Researcher: The surface our 93-residue minibinder covers is a stretch of strands and adjoining loops on a desulfoferrodoxin ferrous iron-binding domain-containing protein from Candidatus Caldatribacterium.

The target is: MIGLALSVFAGNLALAHPPSQIAASFDPETSLLMIRILHSVPDPRGDHYIDEVRVFLNGKEVIRQYFFSQLSAQEQQAQYLIVDAKKGDVLEVFAHCSKFGDRKVQLTVE

The starting binder is: GVTLEKKKTWKDGDLEIRAERPEKDGEKHANLFVIDKKKNELVGTMAYYHLDNEPYITALFSVSPEIQKKALEVFLKVLTPEQREKVLEFLES

Predicted complex (target, then binder):
């Protein structure tokens, strides 16, 4: 009865709500980092939203923003000027869900 | 005493300005968003936050000076006195 036990156990698990995707782009001419975080929620002003974004430049944390709502029911957005980022540098974007889960993406500055 | 507002929203057509300060760690964080609701795009933002117990401010606007001014008026309604001082210092630099 392993299958039945797994079904009962799976029915009692809390759902993980990580962001489904992070789309990040960096323009070295303007130093603009644009971030879109796909994360569908029932009410962007409720208790379920992307609540934290962190940005690391070559491993050093340079942004830590907390959010208390989501831009829309489908996504969170953030924009930052990362003026120290230069060609060859690595930007890492971390996004955390207020319920459970997180996601990271990495990009190299062109 | 009087509790400062923690959220303020202003709307005009497809433009929405949201200011918010959290229940948790509200002295360390405050956000301002300017949102184009038709395009579902962030067109302005300011954030007050702490890294390693030091305050930082980031700001980016791609809207008219008139909208920037309205956005700052909305933001100031949720900022603590200390946050307001830091934001005003940032704007002067």
């Amino acid at each position: 009865m392993i299958g039945l036990a797994l079904s009962v156990f799976a029915g009692n698990l809390a759902l993980a709500h990580p962001p489904s995707q992070i789309a990040a782009s960096f323009d070295p001419e303007t130093s603009l980092l644009m971030i879109r975080i796909l994360h569908s929620v029932p009410d962007p002003r409720g208790d379920h939203y992307i609540d934290e974004v962190r940005v690391f430049l070559n491993g050093k944390e340079v942004i830590r923003q907390y959010f208390f709502s989501q831009l829309s029911a489908q996504e969170q957005q953030a924009q930052y000027l990362i003026v120290d980022a230069k060609k060859g540098d690595v930007l890492e974007v971390f996004a955390h869900c207020s319920k459970f889960g997180d996601r990271k993406v990495q990009l190299t500055v062109e | 005493g009087v509790t400062l507002e923690k959220k303020k929203t202003w709307k005009d057509g497809d433009l929405e300005i949201r200011a918010e300060r959290p229940e948790k760690d509200g002295e360390k964080h405050a956000n301002l968003f300017v949102i184009d609701k038709k395009k579902n795009e962030l067109v302005g933002t300011m954030a007050y936050y702490h890294l390693d117990n030091e305050p930082y401010i980031t700001a980016l606007f791609s809207v008219s000076p008139e909208i920037q001014k309205k956005a700052l008026e909305v933001f100031l309604k949720v900022l603590t006195p200390e946050q307001r001082e830091k934001v005003l210092e940032f704007l002067e630099s």

Modeller: Every structure and binding outcome here is a computational prediction, and none comes from an experiment.

Researcher: Binder Arg18, in strand 2, lies against target Arg45 despite their like charges and hydrogen-bonds to the Gln70 and Leu71 backbone. Does R18A push affinity up or down?

Modeller: Sharply down, as predicted. Alanine makes no lasting contact, so those backbone bonds probably outweigh any repulsion.

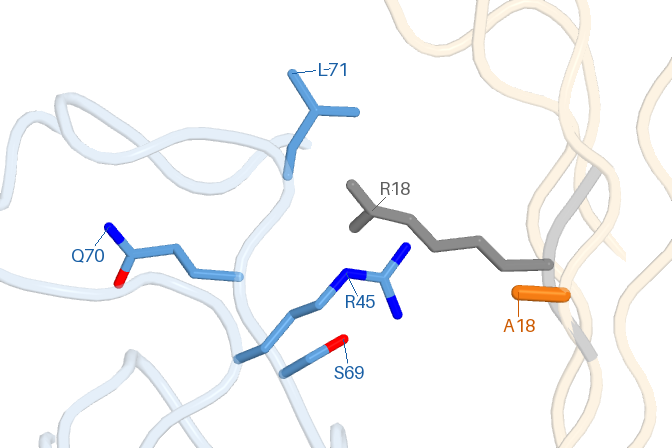
R18A near target Arg45, Ser69, Gln70 and Leu71, with the old side chain gray, the new orange and target residues blue. Only one of the repeated predictions is pictured each time, with dashes for its possible hydrogen bonds; the text goes by what most predictions agree on, which may be fewer bonds.

Researcher: Ala59, in strand 5, grazes target Leu81. Is A59P affinity-enhancing, affinity-reducing or neutral?

Modeller: Neutral, by prediction. Proline rests against Leu81, but binder Leu60 loses that contact, perhaps an even trade. The start remains the running best.

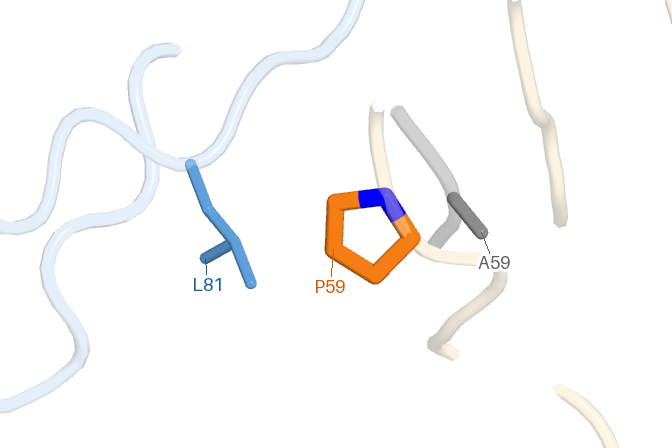
A59P beside target Leu81.

Researcher: Binder Glu20 contacts target Phe68 and Ser69. Binder Asn40 bonds through its backbone to target Gln77, which binder Glu41 brushes. What does E20L/N40Y/E41H/A59F do?

Modeller: It greatly weakens predicted binding. The mutant has no reliable placement on the target, and no single change can be blamed.

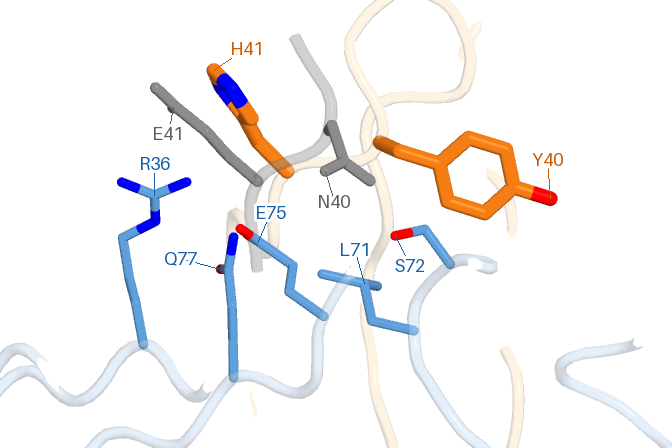
N40Y and E41H near target Arg36, Leu71 and Gln77.

Researcher: Binder loop residue His29 touches target Tyr66 and Phe68. Your verdict on H29F: tighter, looser or the same?

Modeller: Looser, in the model. Phenylalanine keeps only Tyr66, suggesting that a larger, nonpolar ring fits this corner poorly.

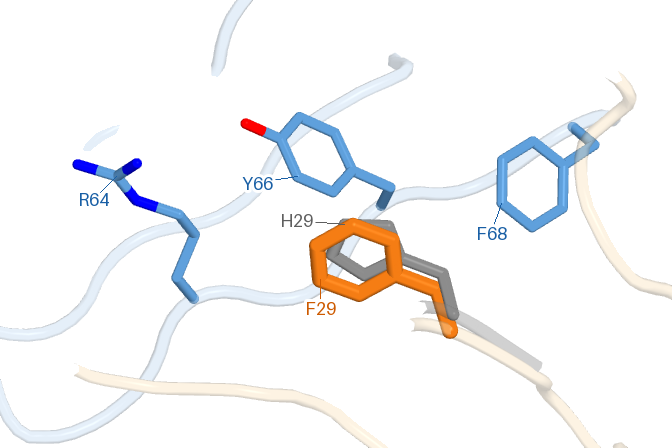
H29F near target Arg64, Tyr66 and Phe68.

Researcher: Thr45, in strand 4, skims target Gln79. Would binding be better or worse after T45S?

Modeller: Better, by prediction, making this the running best. Serine also only skims Gln79, so local contacts don't explain it. Elsewhere, binder Lys7 gains target Phe68, and binder Pro22 shifts from Phe68 to Tyr66.

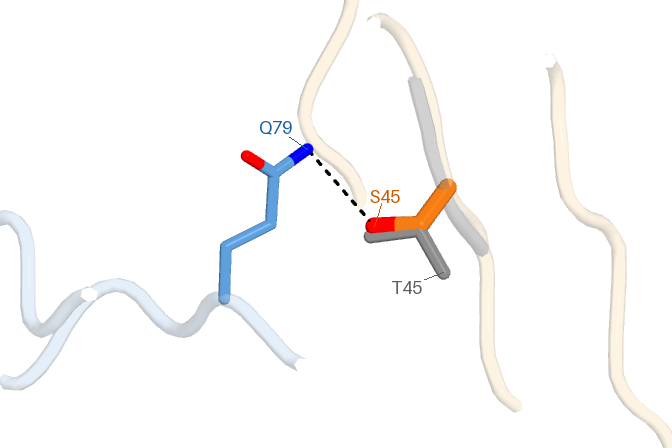
T45S beside target Gln79.

Researcher: Binder His29 now touches only target Tyr66. Is binding preserved with H29A?

Modeller: Preserved and improved in the model, so it joins T45S. Alanine keeps Tyr66, while binder Pro22 and Glu27 gain target Phe68 and Tyr66, respectively. A small residue may let the loop settle closer than either ring does.

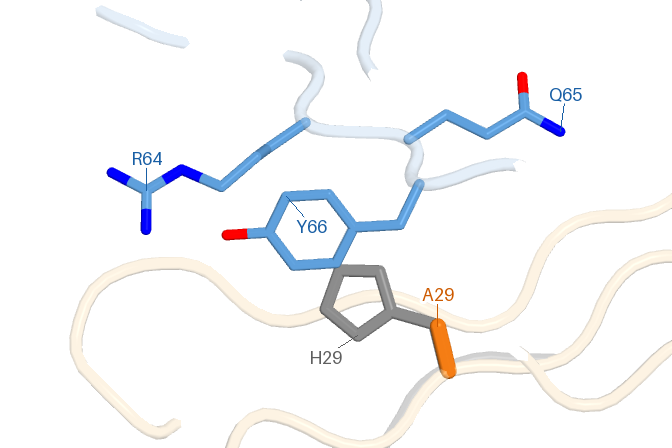
H29A near target Arg64, Gln65 and Tyr66.

Researcher: Val43, in strand 4, has no persistent target contact. Does V43D move affinity up or down?

Modeller: Predicted affinity goes far down. Aspartate scarcely reaches target Gln79, and binder Arg18 trades its bond to target Leu71 for Ser69. Replacing a good strand former with a charge may unsettle the sheet.

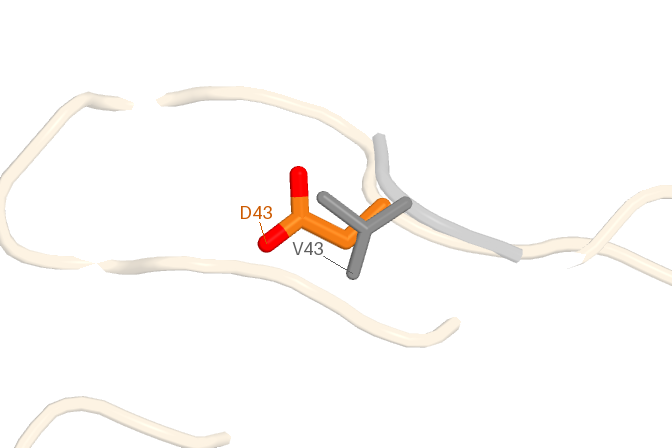
V43D, with no target residue close enough to draw.

Researcher: Binder Lys7 bonds to target Phe68, and binder Arg21 grazes it. In strand 4, Glu41 brushes target Gln77, and Leu51 touches target Glu61 and Val62. How would you classify K7R/R21V/E41D/L51M?

Modeller: Affinity-reducing, as computed. Methionine adds target Ile63 and Arg64, and aspartate pairs with target Arg36. However, the new arginine approaches target Arg45, which swaps its salt bridge from binder Glu16 to Glu20. Charge crowding may contribute, though no change is isolated.

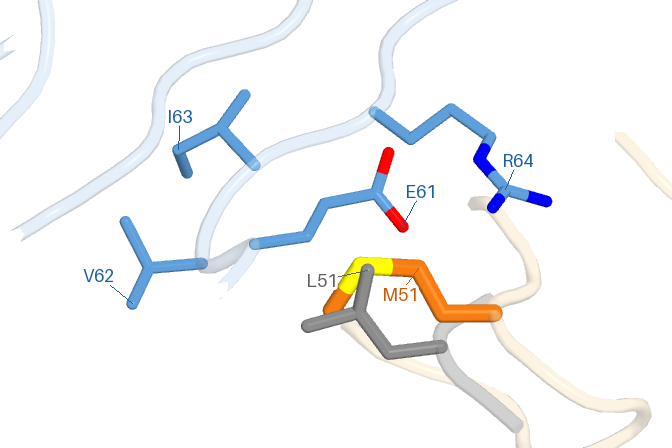
L51M along target Glu61 to Arg64.

Researcher: What does L51I alone do, at that same contact with target Glu61 and Val62?

Modeller: It weakens modelled binding. Isoleucine adds target Ile63, but binder Lys7 and Thr9 lose target Phe68 and Arg45, respectively. The local gain may cost the fit elsewhere.

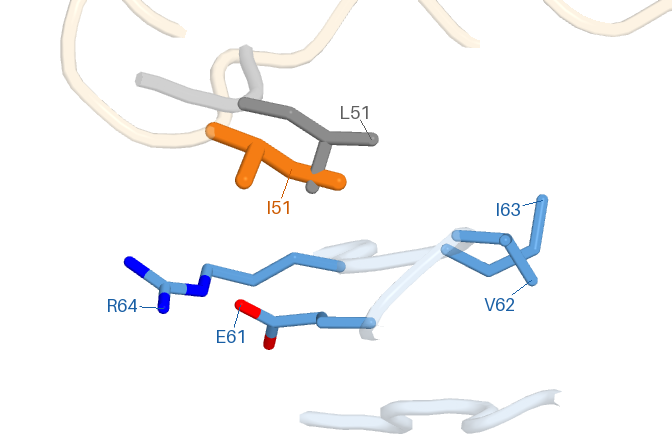
L51I along target Glu61 to Arg64.

Researcher: Thr58, in strand 5, lightly touches target Tyr80 and Leu81. Is T58N tighter, looser or the same?

Modeller: About the same, by prediction, so it isn't kept. Asparagine meets target Ile63 and Tyr80 and bonds to the Leu81 backbone, perhaps offset by binder Ala29 losing target Tyr66.

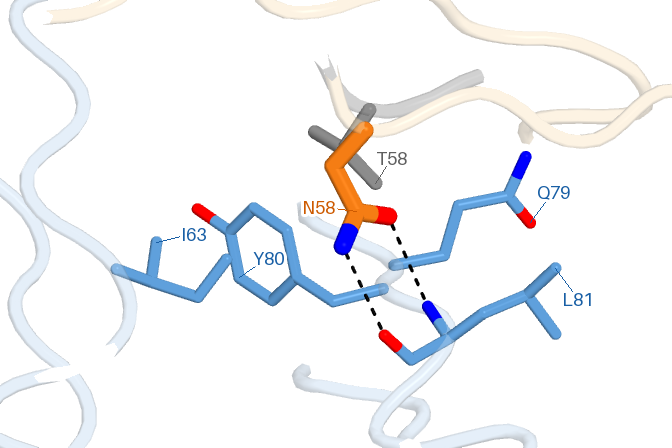
T58N near target Ile63, Tyr80 and Leu81.

Researcher: Ala47, in strand 4, sits against target Gln65. Would A47Q bind better or worse?

Modeller: Much worse, the model says. Glutamine bonds to Gln65 and reaches target Tyr80, but binder Thr9 and Lys24 lose their links to target Arg45 and Asp51. Extra bulk may wedge the surfaces apart.

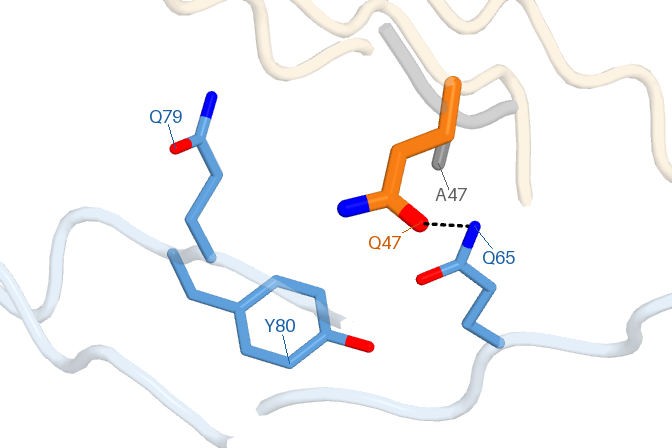
A47Q near target Gln65, Gln79 and Tyr80.

Researcher: Leu42, also in strand 4, nestles among target Leu71, Gln77, Ala78 and Gln79. Is binding preserved with L42Q?

Modeller: No, predicted binding is greatly reduced. Glutamine makes backbone hydrogen bonds to Gln77 and Gln79, but the side-chain packing disappears. This patch apparently needs hydrophobic cover.

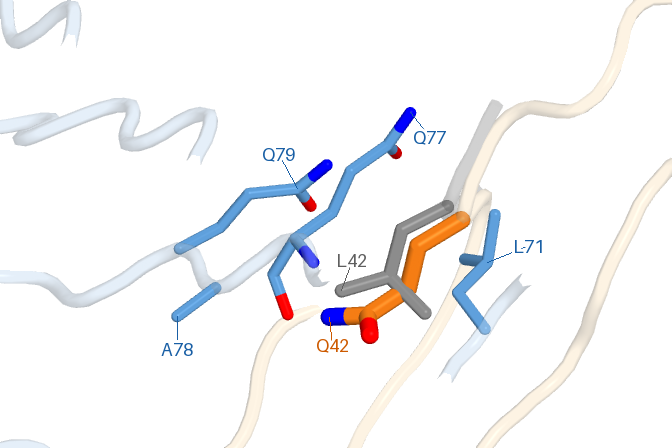
L42Q among target Leu71, Gln77, Ala78 and Gln79.

Researcher: Binder loop residue Lys6 leans on target Phe68. Does K6F send affinity up or down?

Modeller: Down, as computed. The new ring finds no stable partner, and binder Lys7 and Pro22 lose contacts with the target's aromatic stretch. A flexible chain may suit this edge better.

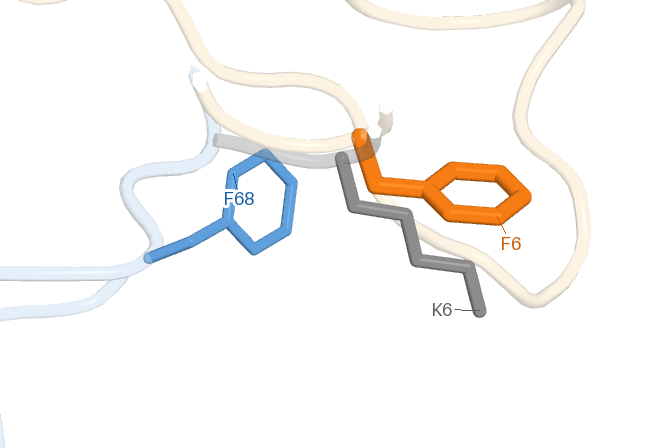
K6F near target Phe68.

Researcher: Leu60, in strand 5, covers target Leu32 and Gln79 to Leu81, while binder loop residue Ser62 has no regular contact. Adding two earlier changes, how would you classify L51I/T58N/L60V/S62F?

Modeller: Affinity-enhancing, by prediction, and all four enter the running best. Valine keeps leucine's partners, phenylalanine reaches target Leu32, and binder Ile51 and Asn58 repeat their earlier contacts, both meeting target Ile63. Extra hydrophobic cover may help, but the credit belongs to the combination: alone, L51I hurts and T58N is neutral.

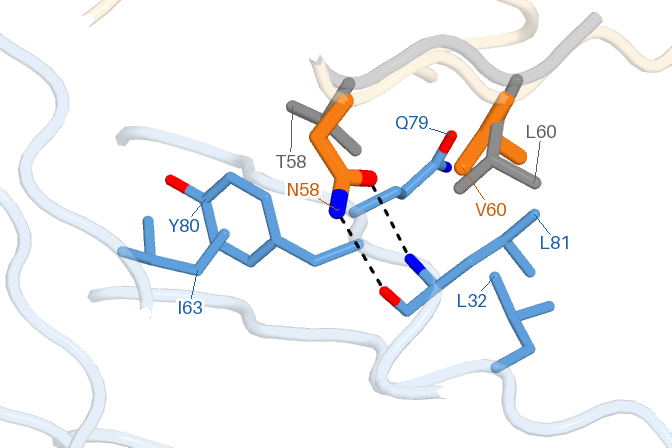
L60V and T58N near target Leu32, Ile63, Tyr80 and Leu81.

Researcher: Binder Lys6 now only grazes target Phe68. What does K6V do?

Modeller: It weakens predicted binding. Valine holds no contact, and binder Lys7, Glu16 and Arg18 lose interactions with target Phe68, Arg45 and Gln70, respectively. As with phenylalanine, the harm seems indirect.

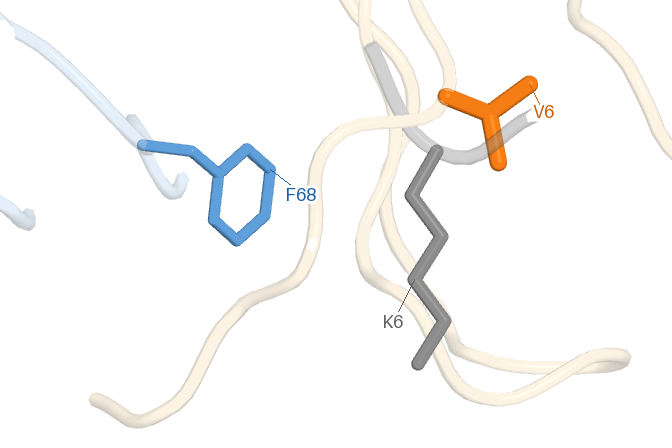
K6V near target Phe68.

Researcher: Glu20, in strand 2, lies against target Phe68 and hydrogen-bonds to its backbone and to Ser69. Is E20Y tighter, looser or the same?

Modeller: Looser, in the model. Tyrosine keeps Phe68 and adds target Phe67, but drops the Ser69 bond, while binder Arg18, Pro22 and Lys24 each lose a contact. The ring probably disturbs the surrounding polar network.

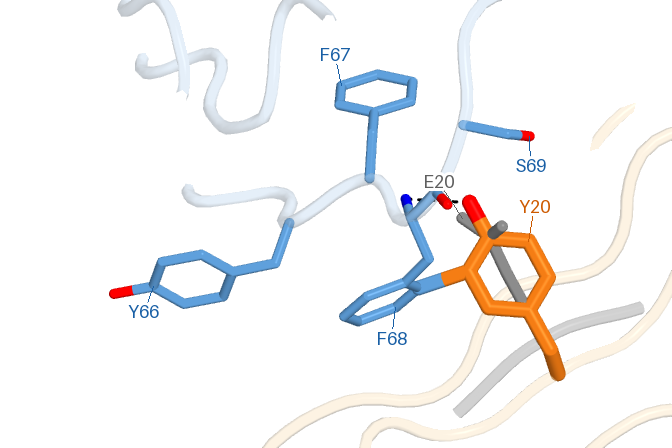
E20Y along target Tyr66 to Ser69.

Researcher: Which design is best overall?

Modeller: The one carrying H29A/T45S/L51I/T58N/L60V/S62F, whose predicted binding is far better than the start's, with a confidently modelled interface.

Its sequence is: GVTLEKKKTWKDGDLEIRAERPEKDGEKAANLFVIDKKKNELVGSMAYYHIDNEPYINAVFFVSPEIQKKALEVFLKVLTPEQREKVLEFLES

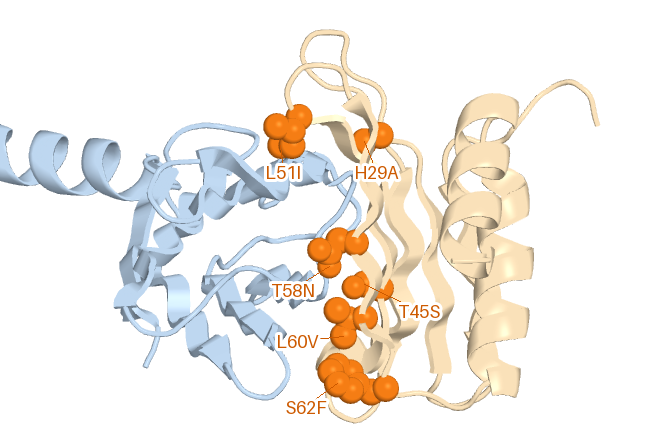
The final complex, with the target pale blue, the binder pale orange and side chains that differ from the start as orange spheres.

Researcher: What does this target want from a binder?

Modeller: The predictions favor hydrophobic cover along its strands: binder Leu42 over target Gln77 to Gln79 and nearby Leu71, and, as a set, binder Ile51, Val60 and Phe62 with polar Asn58 around target Ile63, Leu81 and Leu32. At the target's Arg45 and its Phe68 to Leu71 loop, they favor long, charged side chains that can hydrogen-bond, notably binder Arg18 and Glu20, with lysine retained at binder position 6.

They also favor small residues on the binder, alanine at 29 and 47 and serine at 45. They argue against aspartate at 43, glutamine at 42 or 47, and large rings at 6, 20 or 29. A new local contact is worth little if established ones are lost elsewhere.